# A minibinder against the loops of a DUF2141 protein

A leucine sat between an arginine and a glycine-proline pair in one loop of the target, offering a greasy side chain right beside a positive charge. That target was a DUF2141 domain-containing protein from Sphingomonadaceae, and the binder was a helical protein of 82 residues. All structures and binding changes described here were predicted by computation, and none was observed in an experiment.

Target sequence: MIGARLLLAALLAAPAADPSGSIEIAVTGVRTAEGRVHVDICPEAHFLKEDCPWSGEAPARIGATVVVVRGVPPGRYAAQGFHDRNGNGKVDRNLIGIPTEGIGFSNDAKIRLGPPKFADAAFDHGPGDQRIAFRLRHMAG

Starting binder: QREEEREELKEEIENRIKWLAYLEIKKYGLNDVPSFVKAAKNIREALKAYLKEKGLSKEDQKLFLELSDKIVEELFEEYLNQ

Predicted starting complex, target first:
């Protein structure tokens, strides 16, 4: 009487139109538990500036500190991070301009002649949640 | 453990040398032989003061100053070839 028609609809999951996902950053090389670890997620135009649209902070933990940055739409970004020991929201520098606290960039981009180029730190962020890691580099002790 | 501490110190000093070179280029440029010589001299003097304050032996200070000269030369060649 009623035949079961097998609708073999290939379940092509429609790409989730997720306007944003979280980026969890494992920041290593944290030397003290004072203050906070700060990470910015920056499109190319905002890289190395103080106006990156997405950021996160976490209380500093010696060794590794996990920072979560929420609400990041799909795109190409670089992460820039630092240990903000005194909580002022800035990379502190000595009189001659050397950062006095650890700084780091996605892809563990090398610090050679100053901050890396965007291309060296760049990563792609899709519609879902993502994990990245990088190590802080120290130059003042 | 001691080897790890030595490698961390070396990396820290290397990072400092690289950042000093960046600051010299940013402030003065690197356009001719006099500017190269001035930048290298300024980097070496700043590093020498830092190594003294760090309390390193005379032997280690000499080692790191020689490393500085090599790193600075490599960085400036890379900069000029961009």
């Amino acid at each position: 009487m009623i035949g079961a028609r097998l609708l073999l609809a290939a379940l092509l999951a429609a790409p989730a139109a997720d306007p944003s996902g979280s980026i969890e950053i494992a920041v290593t090389g944290v030397r003290t538990a004072e203050g906070r670890v700060h990470v910015d997620i920056c499109p190319e135009a905002h890289f190395l500036k103080e106006d990156c649209p997405w950021s996160g902070e976490a209380p500093a933990r010696i060794g590794a500190t996990v920072v979560v940055v929420r609400g990041v739409p799909p795109g190409r970004y670089a992460a820039q991070g630092f240990h903000d020991r005194n909580g002022n929201g800035k990379v502190d520098r000595n009189l001659i301009g050397i950062p006095t606290e650890g700084i780091g960039f996605s892809n563990d981009a090398k610090i050679r002649l100053g901050p890396p180029k965007f291309a060296d730190a760049a990563f792609d962020h899709g519609p879902g949640d993502q994990r990245i890691a990088f190590r802080l580099r120290h130059m003042a002790g | 453990q001691r080897e790890e501490e030595r490698e961390e110190l070396k990396e820290e000093i290397e990072n400092r040398i690289k950042w000093l070179a960046y600051l010299e280029i940013k402030k003065y440029g690197l356009n001719d032989v006099p500017s190269f010589v001035k930048a290298a001299k300024n980097i070496r003097e700043a590093l020498k003061a830092y190594l003294k304050e760090k309390g390193l032996s005379k032997e280690d200070q000499k080692l790191f100053l020689e490393l500085s000269d090599k790193i600075v030369e490599e960085l400036f060649e890379e900069y000029l070839n961009q």

The binder's first helix lay across the target's loops, while its third helix approached that leucine, Leu113, and the neighbouring Arg112. Below, Arg31 and all residues numbered above 90 belong to the target, and the rest to the binder. Each mutant was built from and compared with the template, meaning the best design up to that point.

## Around target Arg112 and Leu113

The first replacement was p.Leu75Gln, in the third helix, where leucine had rested against target Arg112 and Leu113. Set against the template, the mutant was predicted to bind less well. Glutamine still touched Leu113 and gained a hydrogen bond to the Arg112 backbone, but a polar amide probably made a poorer neighbour for the target's leucine.

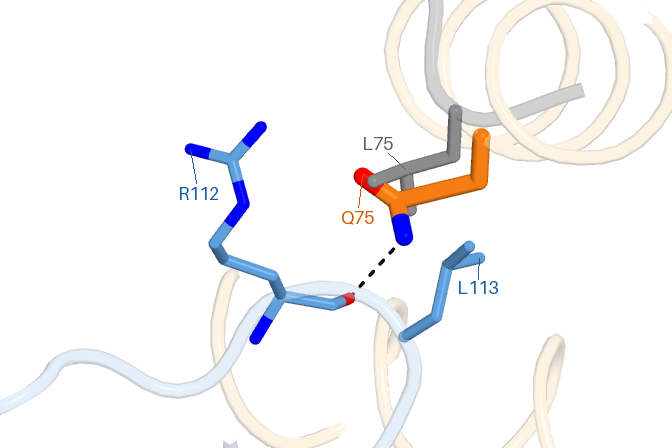
The p.Leu75Gln replacement beside target Arg112 and Leu113, with the old side chain gray, the new one orange and target residues blue. Dashes in these pictures mark polar contacts in a single prediction; a bond that most other predictions lack is treated as absent in the text.

Next, p.Lys18His and p.Tyr22Gly were tried together in the first helix. Lys18 had lain against the like-charged target Arg112, and Tyr22 had covered Leu113, Gly114 and Pro115. Binding dropped, per the model. His18 made backbone hydrogen bonds with Ile111 and Gly114, but Gly22 only grazed the loop. Losing the ring, and placing flexible glycine in a helix, may have outweighed the new bonds.

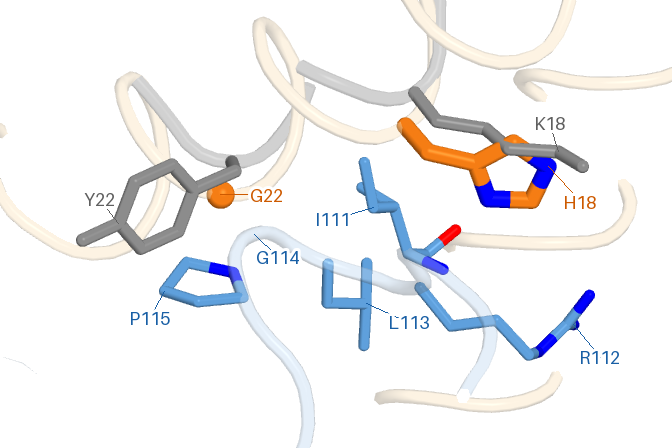
The p.Lys18His and p.Tyr22Gly replacements with target residues Ile111 through Pro115.

The replacement p.Glu78Asp shortened a third-helix residue that had formed a salt bridge with target Arg112. The computed verdict for binding was essentially no change. Aspartate made no lasting contact, which suggested that this bridge contributed little, and the template stayed as it was.

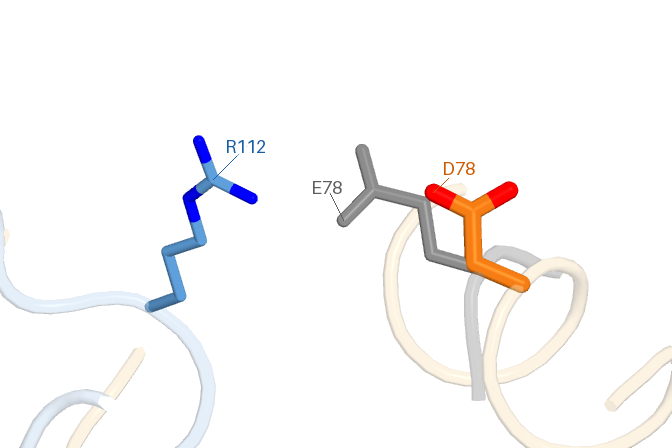
The p.Glu78Asp replacement near target Arg112.

## Along the first helix and away from the contact face

One mutant combined p.Glu11Gln with p.Tyr22Leu. Glu11 had formed salt bridges with target Arg135 and Arg137, and Tyr22 had covered Leu113 through Pro115. The pair was predicted to be a severe setback. The model could not place this binder reliably, so neither the lost charge nor the lost ring could be singled out.

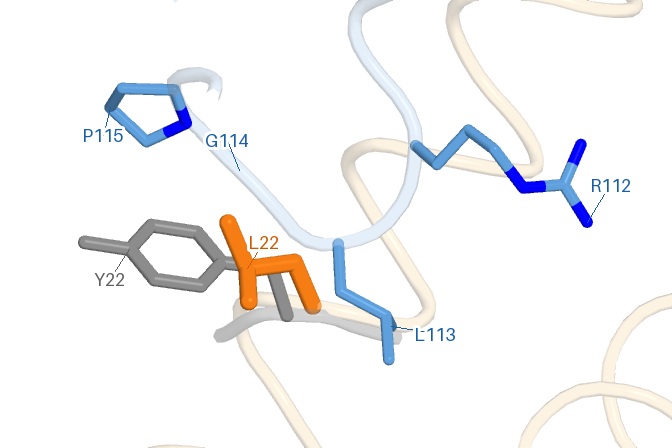
The p.Tyr22Leu replacement, laid onto the earlier design's pose, with target Arg112, Leu113, Gly114 and Pro115.

Another joined p.Arg16Phe with p.Lys18Asn. Arg16 had touched target Ile98 and Met139 and hydrogen-bonded to the Met139 backbone, while Lys18 had sat by Arg112. The predicted affinity came out ahead, and this mutant became the template. Phe16 settled against Ile96, Ile98 and Ala140. Asn18 touched Ile111 and Arg112 and made backbone hydrogen bonds with Leu113 and Gly114. A ring plausibly suited the nonpolar patch, and removing two positive charges may have eased the approach to an arginine-rich surface, though the credit could not be divided.

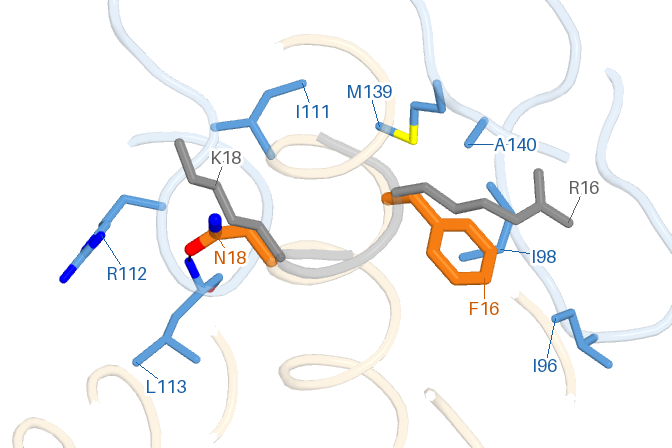
The p.Arg16Phe and p.Lys18Asn replacements with target Ile96, Ile98, Ile111, Arg112, Leu113, Met139 and Ala140.

The replacement p.Ser57Leu fell in a binder loop, where serine had made no lasting contact with the target. The predicted result was a gain over the template, and it was carried forward. Leu57 did not engage the target either. Elsewhere, binder Ile13 met Ala140, Glu74 met Arg112 and Glu78 met Leu113, while other contacts faded. These shifts did not clearly explain the gain.

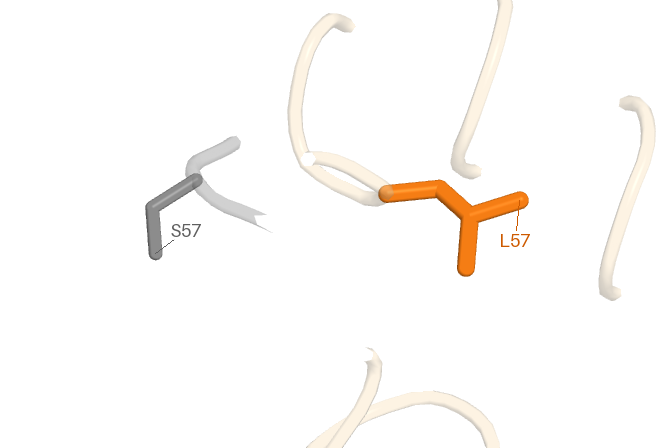
The p.Ser57Leu replacement, with the old binder laid onto the new pose and no target residue close enough to draw.

## Facing target Ile111 through Gly114

The pair p.Phe16Arg and p.Asn18Arg altered the ring that lay on target Ile98 and Ala140 and the amide residue that gripped Ile111 through Gly114. Against the template, modelled binding was inferior. Arg16 regained its Met139 contacts, but Arg18 placed its charge beside Arg112 and, despite bonding to that residue's backbone, lost the bonds to Leu113 and Gly114. Charge repulsion and poorer nonpolar packing were both plausible causes.

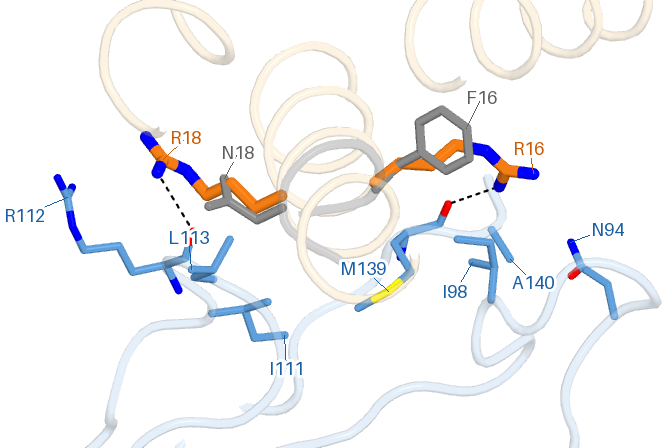
The p.Phe16Arg and p.Asn18Arg replacements with target Ile98, Ile111, Arg112, Leu113, Met139 and Ala140.

Then p.Asn18Tyr was tried with p.Tyr50Phe. Asn18 had bonded to the target's loop backbone, and Tyr50, in the second helix, had touched Ala140 and Gly141. Binding fell steeply, per the model. Tyr18 touched only Arg112, and Phe50 kept only Ala140. The ring at position 18 may have been too bulky to let the loop sit close, although that replacement was not tested alone.

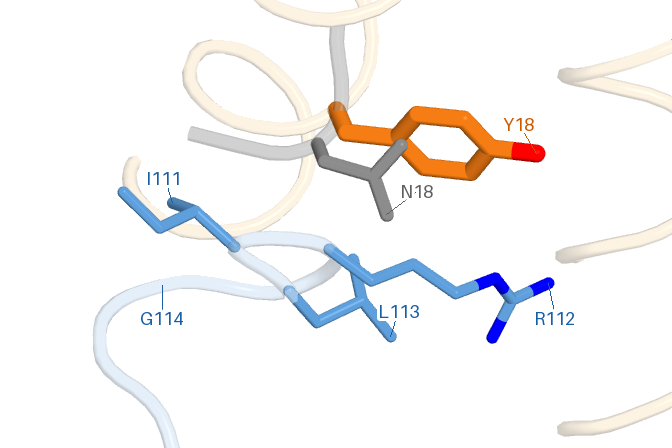
The p.Asn18Tyr replacement with target Ile111, Arg112, Leu113 and Gly114.

The replacement p.Leu75Gln was now introduced into the current template, where Leu75 touched only target Leu113. The computed verdict was a large impairment. Glutamine again bonded to the Arg112 backbone, while binder Asn18 lost its contact with Ile111 and its bond to Leu113. In both backgrounds, then, a new hydrogen bond apparently failed to pay for making this position polar.

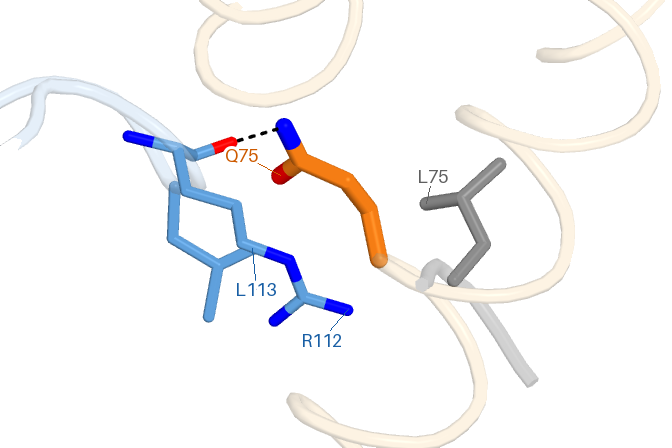
The p.Leu75Gln replacement next to target Arg112 and Leu113.

## The hydrophobic centre and the arginine pair

The replacement p.Trp19Phe changed the middle of the first helix, where tryptophan had spanned target Ile98, Pro99, Ile103, Gly114, Pro115 and Met139. It was predicted to be a setback. Phenylalanine kept much of this packing but no longer reached Ile103 or Gly114, suggesting that the hollow between the loops needed the larger indole ring to fill it.

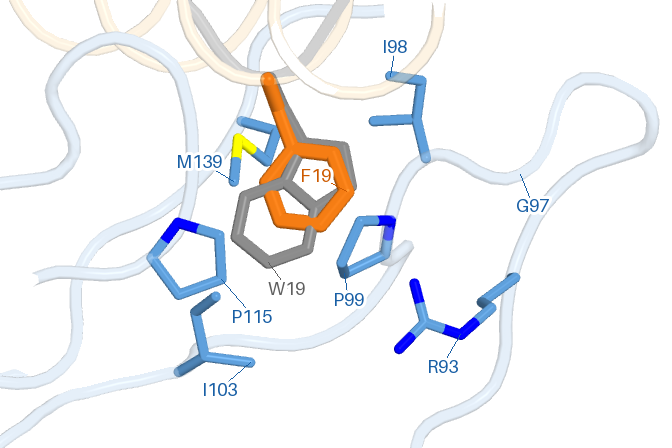
The p.Trp19Phe replacement with target Ile98, Pro99, Ile103, Pro115 and Met139.

A further mutant carried p.Glu11Ser and p.Ile71Glu. Glu11 had paired with target Arg135 and Arg137, whereas Ile71, in the third helix, had only brushed Leu113. Its predicted affinity came out far behind, and no trustworthy binding arrangement emerged. Serine could not replace the salt bridges, but a charge at position 71 might also have disturbed the binder's own packing.

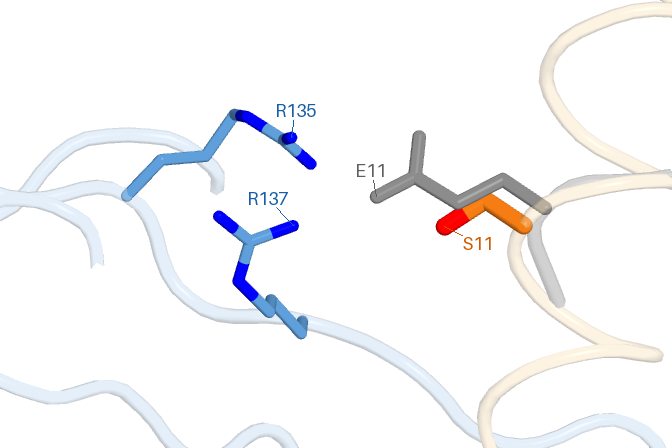
The p.Glu11Ser replacement, laid onto the earlier design's pose, with target Arg135 and Arg137.

In p.Glu11Trp with p.Leu23Tyr, the same glutamate was exchanged along with a first-helix leucine that had touched target Gly97. The modelled result was a heavy loss relative to the template. Trp11 lay against both arginines without balancing their charge, while Tyr23 reached Ile98 and bonded to the Gly97 backbone. Every mutant lacking Glu11 had fared very poorly, which pointed to its charge, though each had carried a second replacement.

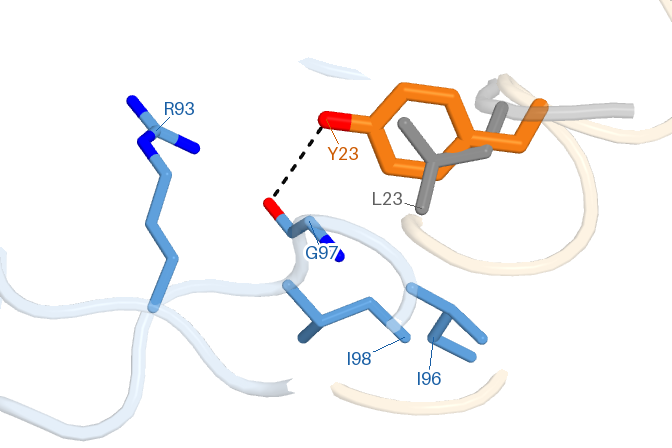
The p.Leu23Tyr replacement with target Arg93, Ile96, Gly97 and Ile98.

## The edges of the interface

The replacement p.Tyr22Phe removed the hydroxyl from the ring covering target Leu113, Gly114 and Pro115. Predicted binding was about indistinguishable from that of the template, which was retained. Phenylalanine covered the same residues, so the ring seemed to do the work.

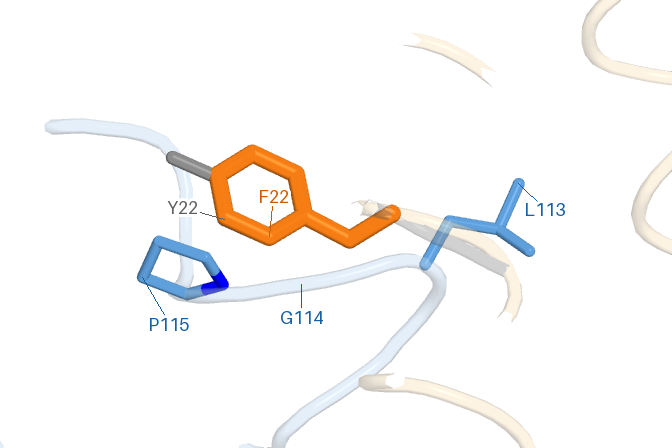
The p.Tyr22Phe replacement with target Leu113, Gly114 and Pro115.

Next came p.Glu8Met with p.Leu20Met, both in the first helix. Glu8 had formed a salt bridge with target Arg31, and Leu20 had lightly touched Ile96 and Ile98. Binding held roughly steady, per the model, and neither replacement was kept. Met8 merely skimmed Arg31, and Met20 leaned on Ile98. Either the bridge mattered little or the new packing offset its loss.

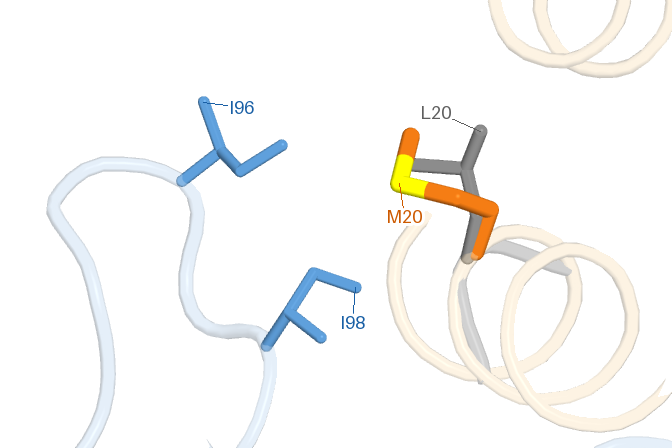
The p.Leu20Met replacement with target Ile96 and Ile98.

In the second helix, p.Ile43Val was introduced with p.Tyr50Leu. Ile43 had not engaged the target, while Tyr50 had touched Ala140 and Gly141. The computed verdict was improvement, and the mutant became the template. Val43 stayed out of contact, Leu50 kept Ala140, and binder Leu20 settled onto Ile98. Smaller side chains may have let the helices seat better, but the contacts gave no firm explanation.

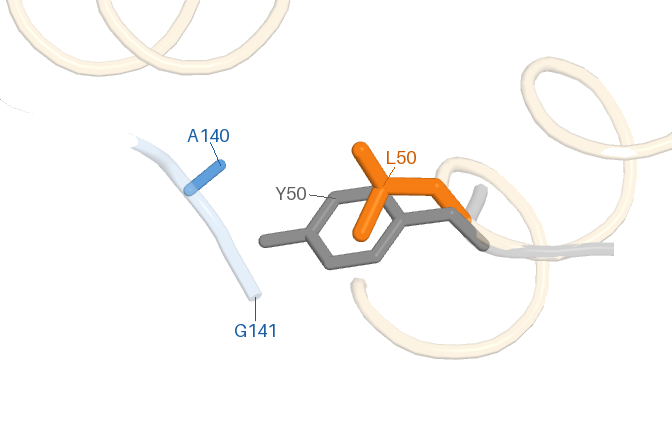
The p.Tyr50Leu replacement with target Ala140 and Gly141.

The pair p.Glu8Asp and p.Val37Ile changed the partner of target Arg31 and a second-helix residue with no lasting target contact. It was likely a setback, according to the prediction. Neither new residue engaged the target, and binder Ile13, Glu74 and Glu78 each lost packing contacts. Since Met8 had also given up the bridge without an overall penalty, its loss alone was an uncertain explanation.

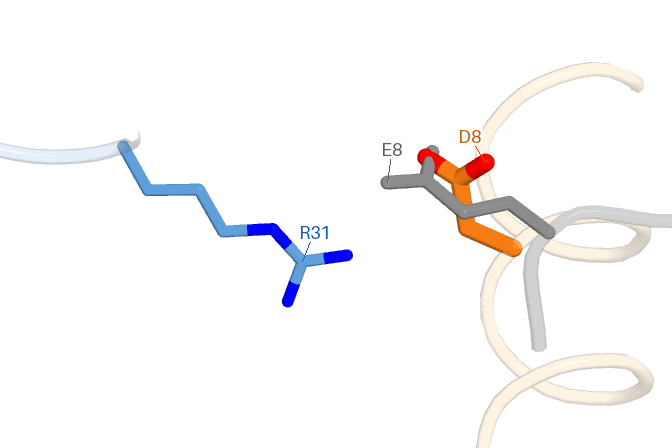
The p.Glu8Asp replacement near target Arg31.

## Around target Ile98

The replacements p.Phe16Lys and p.Trp19Ser exchanged two aromatic residues. Phe16 had rested on target Ile98 and Ala140, and Trp19 had filled the hollow lined by Ile98, Pro99, Ile103, Ile111, Gly114, Pro115 and Met139. The predicted affinity came out far behind, with no dependable placement of the binder. Stripping both rings probably removed the hydrophobic core of the interface.

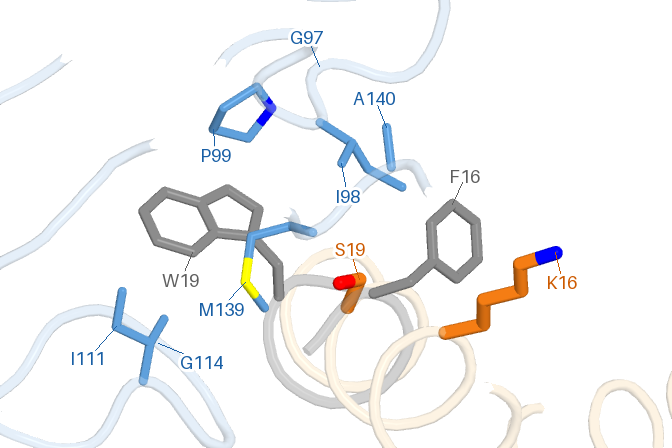
The p.Phe16Lys and p.Trp19Ser replacements, with target Ile98, Pro99, Ile111, Gly114, Met139 and Ala140.

## The whole interface

The best design carried p.Arg16Phe, p.Lys18Asn, p.Ile43Val, p.Tyr50Leu and p.Ser57Leu. It was predicted to bind far better than the starting binder, with a confidently modelled interface.

Final binder: QREEEREELKEEIENFINWLAYLEIKKYGLNDVPSFVKAAKNVREALKALLKEKGLLKEDQKLFLELSDKIVEELFEEYLNQ

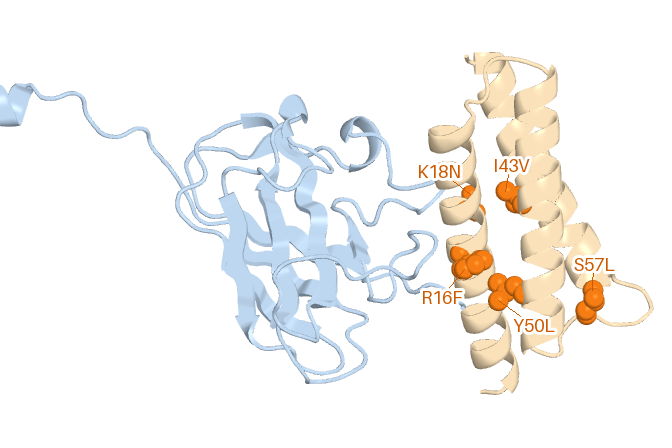
The final complex, with the target pale blue, the binder pale orange and the side chains that differ from the start as orange spheres.

The predictions favored a hydrophobic centre with well-placed polar residues around it. On the binder, that meant tryptophan at position 19 to fill the hollow between the target's loops, tyrosine or phenylalanine at 22 over Leu113 through Pro115, and leucine at 75 against Leu113. With evidence only from paired replacements, they also favored phenylalanine at 16 against Ile98, a compact, neutral asparagine at 18 along the loop backbone, and glutamate at 11 facing Arg135 and Arg137. Leu57, and Val43 together with Leu50, were favored for less clear reasons, while the salt bridge from position 78 appeared dispensable.

The predictions argued against shrinking Trp19 or making position 75 polar. Less directly, they argued against removing the charge at 11 or the ring at 22, placing positive charges at 16 and 18, and putting tyrosine at 18. An extra hydrogen bond was repeatedly not enough to make up for such changes.